The target was a large polyvalent protein associated domain-containing protein from Paenibacillaceae, or possibly one domain of it.

Target sequence: MHYESSTETAKKIRAALRRAFPGQTFSVRSSADSVSVSWEDGPFVPDVEDVLHAFQSYETRRSSGEDRREAVGYGWEGRRIVGAQYLRTSRRLSAARRARVAERLAEQGVSIQDATKPLLLAAEREIIQQQAHSVLEQMEAWEAAWSEYMHRLRQLEDLEAQGRYGYQLRMPRAALGRATQRLRALDPDFCRRLHI

Starting nanobody, numbered sequentially along the chain: EVQLVESGGGLVQPGGSLRLSCAASGYAFTYYVMGWYRQAPGKGREFVAAITSDGRTKYADSVKGRFTISRDNSKNTVYLQMNSLRAEDTAVYYCAAVDVFTPGTFYWGQGTQVTVSS

Here is the predicted structure of the unmutated complex.
Amino acid sequence: MHYESSTETAKKIRAALRRAFPGQTFSVRSSADSVSVSWEDGPFVPDVEDVLHAFQSYETRRSSGEDRREAVGYGWEGRRIVGAQYLRTSRRLSAARRARVAERLAEQGVSIQDATKPLLLAAEREIIQQQAHSVLEQMEAWEAAWSEYMHRLRQLEDLEAQGRYGYQLRMPRAALGRATQRLRALDPDFCRRLHI
Amino acid sequence: EVQLVESGGGLVQPGGSLRLSCAASGYAFTYYVMGWYRQAPGKGREFVAAITSDGRTKYADSVKGRFTISRDNSKNTVYLQMNSLRAEDTAVYYCAAVDVFTPGTFYWGQGTQVTVSS
Repeated sequence: MHYESSTETAKKIRAALRRAFPGQTFSVRSSADSVSVSWEDGPFVPDVEDVLHAFQSYETRRSSGEDRREAVGYGWEGRRIVGAQYLRTSRRLSAARRARVAERLAEQGVSIQDATKPLLLAAEREIIQQQAHSVLEQMEAWEAAWSEYMHRLRQLEDLEAQGRYGYQLRMPRAALGRATQRLRALDPDFCRRLHI
Repeated sequence: EVQLVESGGGLVQPGGSLRLSCAASGYAFTYYVMGWYRQAPGKGREFVAAITSDGRTKYADSVKGRFTISRDNSKNTVYLQMNSLRAEDTAVYYCAAVDVFTPGTFYWGQGTQVTVSS
């Protein structure tokens, strides 16, 4: 087995979280025997813990009447690695997300102060589902934005081919500019790749 | 970063069927809305269908009743079943993914060619 510090485990965890949740900011801190991962909103604790499980190098061994932590290592690049003894997670809600959860619970006649953990999670899952439905609408809207961009580009190119110039192109250029901004708002990475 | 790999394209006669697959790499596939777009030569990239992790779908009017989008979250895979294919369905088909936490960022596959020709 190969031993590593909690700091070295934390570095690997940070990289794994970037791959798994590229839009999410995590705080990954190490201490002598632990790595602690904290974040605001974003993915639920079990989904983050699934990523962290790959770096679990200790197991609790249950034997007659007592538990102990046993180093078993995790697999990494063909080696068994023993790293941090404890991997911890802490998820918090932003004030805005907490307010939306409270509003959702109030519709059910429940104060957020009195809500059970399952009820809080269910309310938040509904909010995330609404976000997914909004994304579904955006994906359909992408075609319209692209079609408008191509239409305005072709119009401008046709006018230029006819010898139009200067102020004669002011309105077509403005129309292309507006279509470009709408497309960039929906898919900036695509626009950057196509130099738009 | 999510990497998307399409497969299942090919040459088919009008009235035929194909099933496209898109395998996604990475964790937490259920946080992505998945979709299919297509692009014919000389045309813009056209929305075909999209599906949320809980199964809600949208389809372009031109494919409703002929195409079915589905996903298998345990396999990180989205599918497009294309039936009653027509010449105008000829295009490169692209898989797309959008993370619900960062909805302005699309991840695109490299595409798979579908050709409908007698």

All structures here were predicted, and every binding outcome was computed from them rather than measured.

The first design, K58N+V98W, lowered predicted affinity. In CDR2, Lys58 had formed salt bridges with the target's Glu137 and Glu140, whereas the shorter, neutral asparagine only rested against Glu140. In CDR3, Trp98 met the same target residues as valine, Val135 and Met139, but the pose shifted and the binder's Val33 and Tyr37 lost contacts with that helix. Lost charge pairing and added bulk were both plausible causes. The starting nanobody remained the working design.

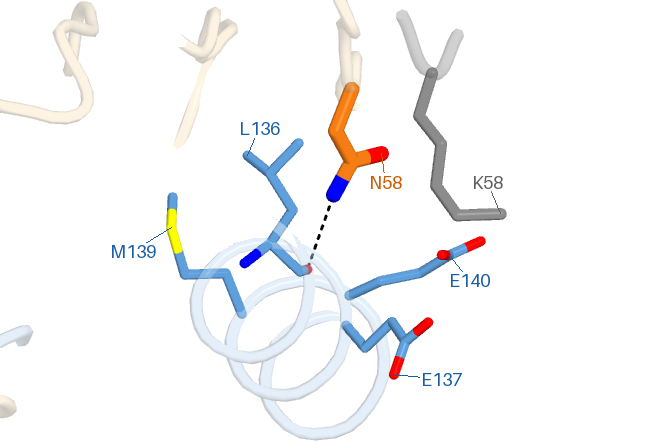
K58N beside the target's Leu136, Glu137, Met139 and Glu140, with the old side chain gray, the new one orange and target residues blue. These views use one predicted model apiece and draw its polar contacts as dashes; the text counts only contacts that most of the models share.

With Y31K+F106L, predicted affinity fell. Tyr31 in CDR1 had packed against the target's Phe21, Pro43 and Asp47, hydrogen bonding to Asp47 and the Phe44 backbone; lysine merely grazed Gln24. Leucine at CDR3 position 106 gave up phenylalanine's contacts with the target's Met139, Trp142 and Asp187. The pose moved, and losing both aromatic rings may have loosened the fit.

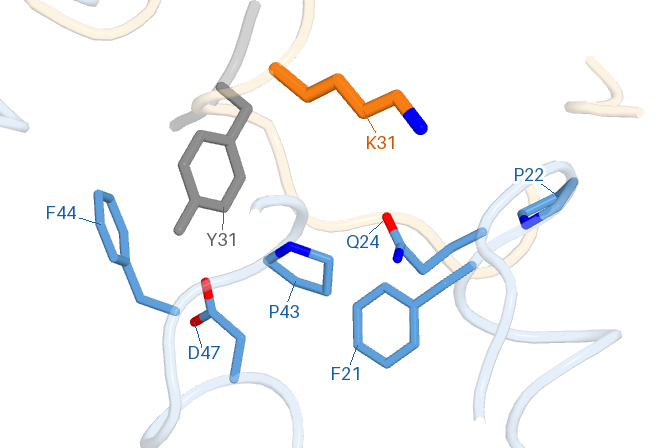
Y31K near the target's Phe21, Pro43, Phe44 and Asp47.

Y31T+F101R brought a large drop in predicted affinity. Thr31 made no lasting contact. In CDR3, Phe101 had lain against the target's Gly42 and Pro43, but arginine kept only Gly42, and the binder's Val100 lost its backbone hydrogen bond to the target's Gln131. Proline stacks well against aromatic rings, and the target's Pro43 had now lost both of its partners.

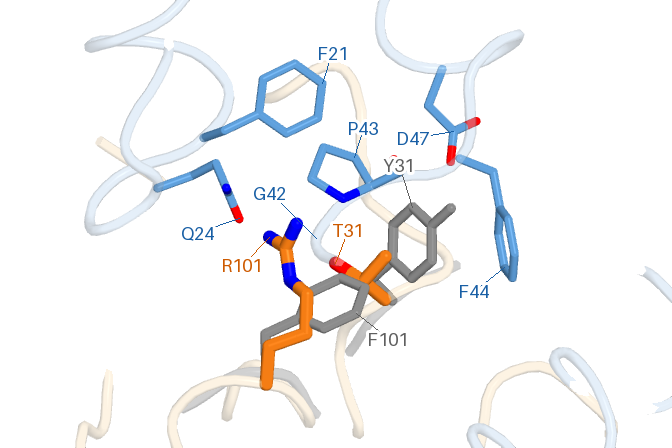
F101R and Y31T near the target's Phe21, Gly42, Pro43 and Asp47.

T57K+D99E left predicted affinity about the same. CDR2 position 57 only skimmed the target's Leu136 with either side chain. In CDR3, the longer Glu99 reached the target's Gly23 backbone with a hydrogen bond, but an exposed bond may gain little over bonding to water. Neither edit was kept.

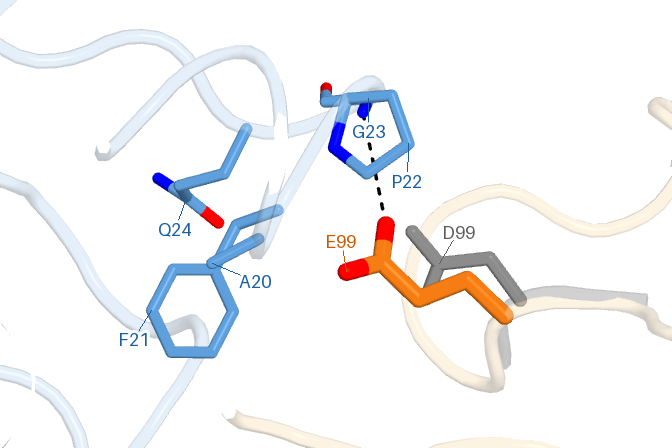
D99E beside the target's loop around Pro22, Gly23 and Gln24.

Predicted affinity also held level with A28I+T102D+F106Y, and the working design stood. CDR1 position 28 lost its contact with the target's Phe21, CDR3 position 102 left Gly23, and Tyr106 only brushed Met139. In the shifted pose, however, the binder's Tyr27, Tyr31 and Val100 found the target's Pro43, Ile128 and Gln131, respectively, which may have offset the losses.

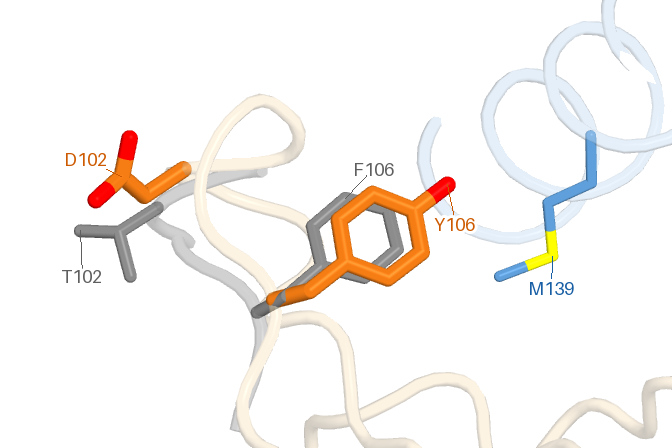
F106Y and T102D with the target's Met139, the old binder overlaid on the new pose.

Y31G+Y32L+T105S made little difference to predicted affinity and was set aside. Glycine removed all of Tyr31's packing and hydrogen bonds, while the binder's positions 32 and 105 had been marginal to begin with. New contacts, from Val100 to the target's Gln131 and from Phe106 to its Gln138, did not clearly explain why so much loss was tolerated. Tyr31 was evidently dispensable in this combination.

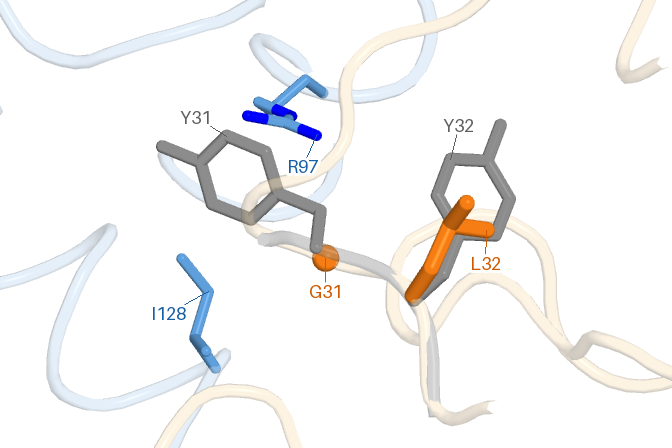
Y31G and Y32L with the target's Arg97 and Ile128, the old binder overlaid on the new pose.

D54E+V100I raised predicted affinity and became the working design. In CDR2, Glu54 gave up aspartate's hydrogen bond and packing with the target's Gln129. In CDR3, Ile100 kept valine's backbone hydrogen bond to the target's Gln131 and its packing on Ala132. Isoleucine's extra carbon may have covered this partly hydrophobic helix face better, though the contacts themselves showed no gain.

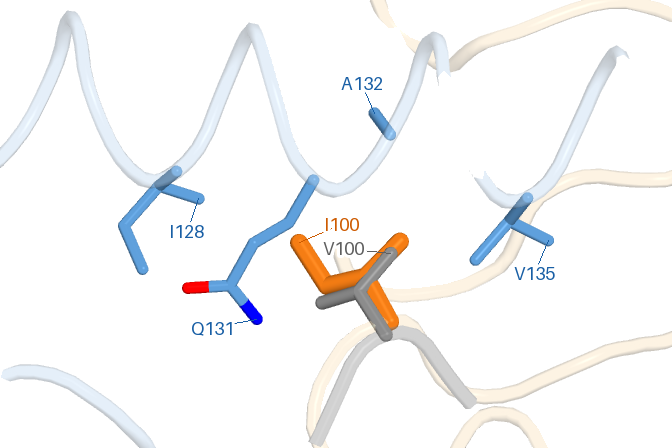
V100I against the target's Ile128, Gln131, Ala132 and Val135.

Predicted affinity fell sharply with V33Q+I51W+T105H, and the complex could no longer be modelled reliably. Val33 in CDR1 had sat among the target's Ala132, Val135, Leu136 and Met139, a nonpolar patch likely to suit a longer, polar glutamine poorly. The binder's Ile51 and Thr105 had hardly met the target, although a tryptophan at 51 might have disturbed CDR2 itself. The blame could not be divided.

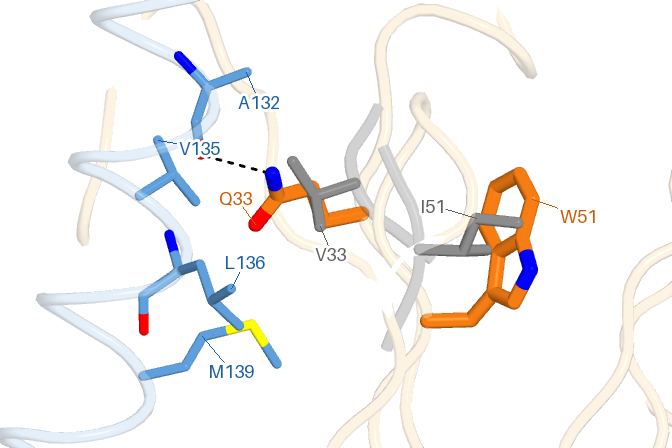
V33Q and I51W near the target's Ala132, Val135, Leu136 and Met139.

R56H+A96I reduced predicted affinity. Arg56 in CDR2 had stretched across the target's His133 and Leu136; histidine hydrogen bonded to His133 but no longer reached Leu136. At the base of CDR3, Ile96 pressed on the target's Met139, while the binder's Phe106 lost Trp142 and Phe47 lost its backbone hydrogen bond to Glu143. The added bulk may have displaced neighbours that already fitted well.

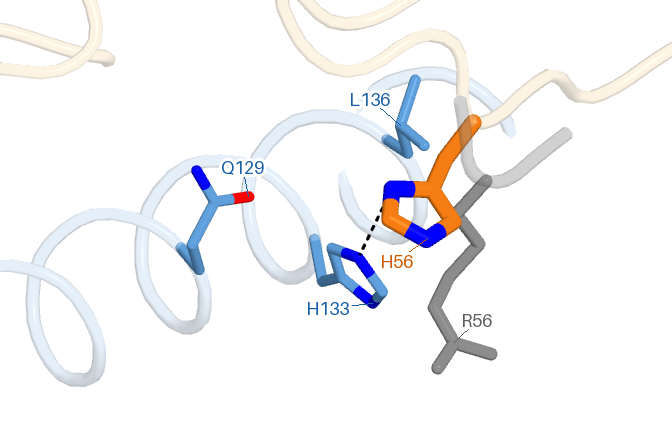
R56H beside the target's Gln129, His133 and Leu136.

With D99S+T102A, predicted affinity rose, and both edits joined the working design. These smaller CDR3 side chains lay lightly against the target's loop at Pro22 and Gly23. Elsewhere, the binder's Glu54 gained packing on the target's Gln129 and Ile100 on Gln131, although Tyr27 left Ala20. Trimming the side chains and removing a charge may have let CDR3 settle closer to the helix.

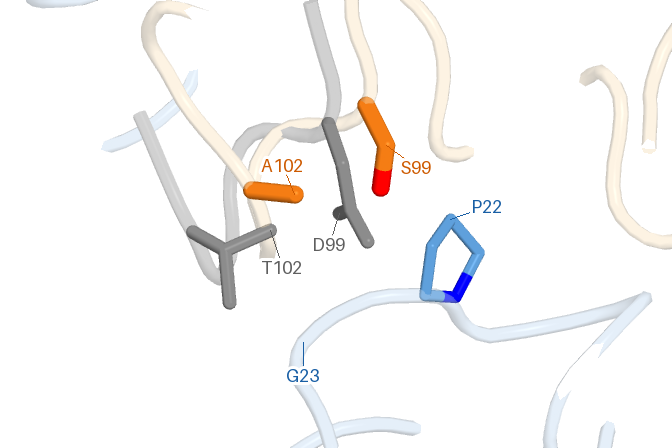
T102A and D99S next to the target's Pro22 and Gly23.

G35Y+A50P+F101W gave a lower predicted affinity. Trp101 extended its packing to the target's Phe21 and Ile128, and Tyr35 in CDR1 reached Met139. However, proline at CDR2 position 50 traded the target's Met139 for Leu136, the binder's Val33 also lost Met139, and Tyr37 lost its hydrogen bond to that residue's backbone. Disturbing the fit around the methionine probably outweighed the new contacts.

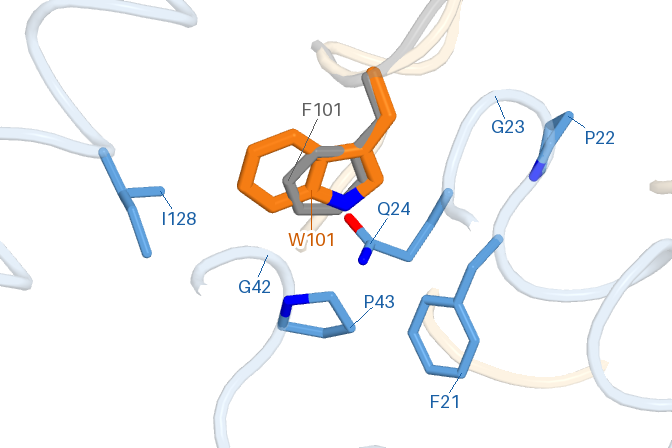
F101W among the target's Phe21, Gly42, Pro43 and Ile128.

Predicted affinity dropped steeply with Y31N+P103F. Asn31 preserved a hydrogen bond to the target's Asp47 but lost the ring's packing and the bond to Phe44. In CDR3, Phe103 packed on the target's Gln131 and Val135, while Ile100 lost its packing on Gln131. Since glycine had been tolerated at 31, the missing ring was an incomplete explanation; replacing the rigid proline may also have reshaped CDR3.

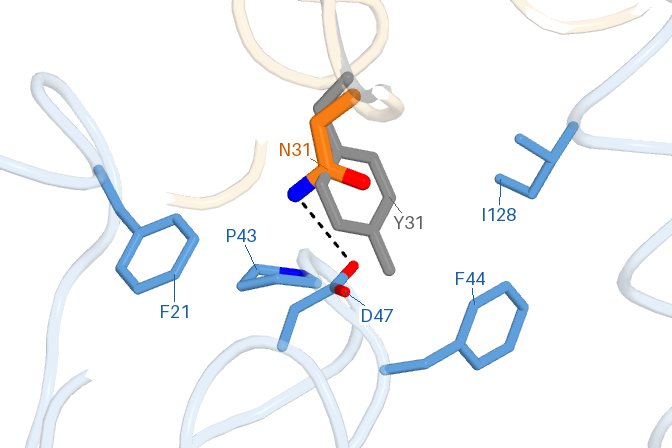
Y31N near the target's Phe21, Pro43, Phe44 and Asp47.

A28G+T30I+S53G increased predicted affinity and was carried into the working design. In CDR1, Gly28 only grazed the target's Ala20 and Phe21, and Ile30 came lightly against Asp47. CDR2 position 53 had no consistent contact before or after. These contacts did not explain the gain, though glycines can let loops adopt backbone shapes that other residues resist.

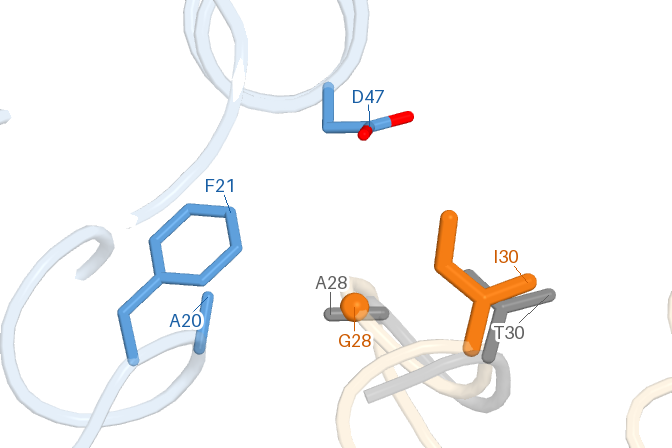
A28G and T30I beside the target's Ala20, Phe21 and Asp47.

Y27M+Y31F+V33R caused a severe fall in predicted affinity, leaving no dependable pose. In CDR1, Tyr27 had packed on the target's Asp50 and Val51, and phenylalanine at 31 lacked tyrosine's hydrogen-bonding hydroxyl. Arg33 put a long, charged side chain where valine had met the nonpolar helix face. As with glutamine, this cast suspicion on position 33 without isolating it.

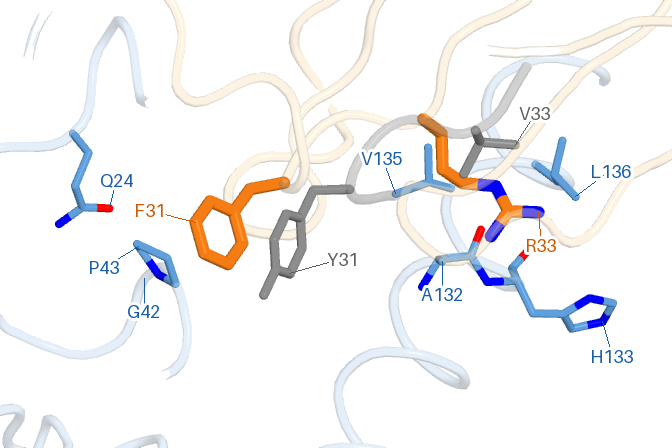
V33R and Y31F near the target's Pro43, Ala132, Val135 and Leu136.

Predicted affinity was essentially unchanged by I51V+T57I, which was not adopted. Both CDR2 positions stayed at the fringe of the target's Leu136, so these modest swaps probably had little to gain or disrupt.

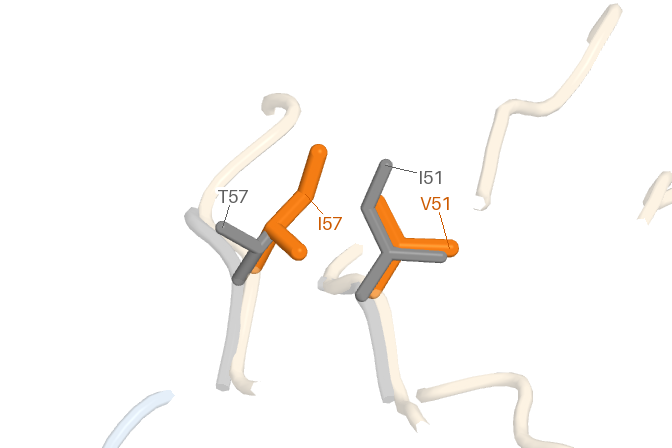
I51V and T57I, with no target residue close enough to be drawn.

T52N+F101T weakened predicted affinity. In CDR2, Asn52 kept the target's Ala132 but lost Leu136, which threonine's methyl group may have suited better. Thr101 exchanged packing on the target's Phe21, Gly42 and Pro43 for a hydrogen bond to the Pro22 backbone, and the binder's Ile100 lost Ile128. The polar contact apparently did not repay the lost packing.

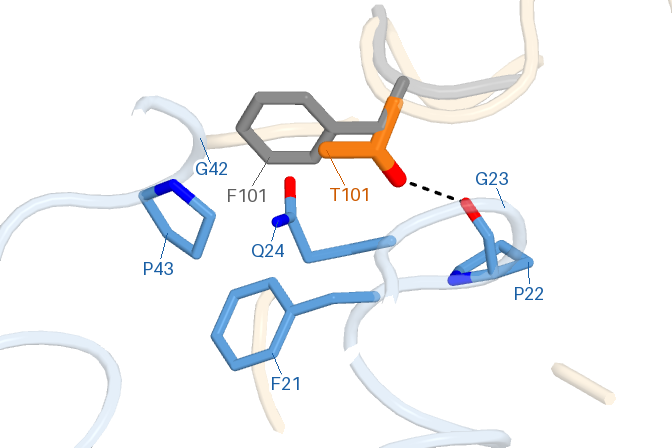
F101T near the target's Phe21, Pro22, Gly42 and Pro43.

I51L+A96L+F101Q sent predicted affinity far down. Leu51 drifted from the target's Leu136, Leu96 pushed against Met139, and Gln101 retained only Gly42. The binder's framework Arg45 gained the target's Trp146 and Phe190, but Tyr27 lost Asp50 and Val51. Enlarging position 96 and replacing Phe101 had each accompanied declines before, so either could have contributed.

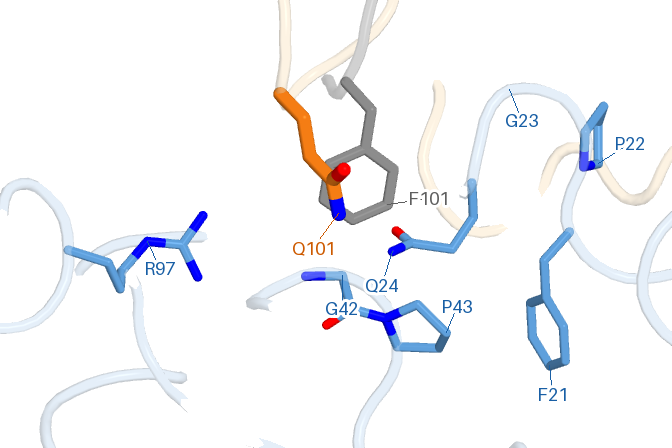
F101Q near the target's Phe21, Gly42 and Pro43.

The best design overall carried A28G+T30I+S53G+D54E+D99S+V100I+T102A. Its predicted affinity was far above that of the starting nanobody, and its interface was modelled with confidence.

Final sequence: EVQLVESGGGLVQPGGSLRLSCAASGYGFIYYVMGWYRQAPGKGREFVAAITGEGRTKYADSVKGRFTISRDNSKNTVYLQMNSLRAEDTAVYYCAAVSIFAPGTFYWGQGTQVTVSS

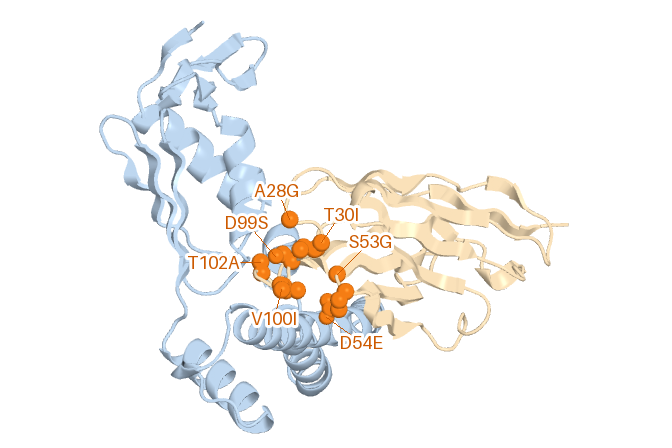
The final complex, with the target pale blue, the binder pale orange and the side chains that differ from the start as orange spheres.

The predictions favored a binder that fitted closely along the target's helix from Ile128 to Glu143. Compact nonpolar residues at binder positions 33, 50 and 98, with Thr52 and Ile100 alongside, covered the target's Ala132, Val135, Leu136 and Met139. The binder's aromatic Tyr37, Phe47, Phe106 and Trp108 extended that cover over Met139 and Trp142. At the edge, long basic side chains fitted, with Lys58 pairing with the target's Glu137 and Glu140, and Arg56 spanning its His133 and Leu136.

Against the target's Phe21, Gly42 and Pro43, the predictions favored phenylalanine at binder position 101, since every design that replaced it fared worse. Tyr31 was the safest choice beside the target's Pro43 and Asp47, despite the tolerated glycine. Small, uncharged residues at 99 and 102 suited the target's Pro22 loop, and glycines at 28 and 53 with isoleucine at 30 helped as a set.

The changes to avoid, by these predictions, were long polar or charged residues at binder position 33, added bulk at 35, 96 or 98 around the target's Met139, and trading aromatic packing for a lone hydrogen bond. Because the edits always came in groups, each preference was an inference rather than an isolated effect.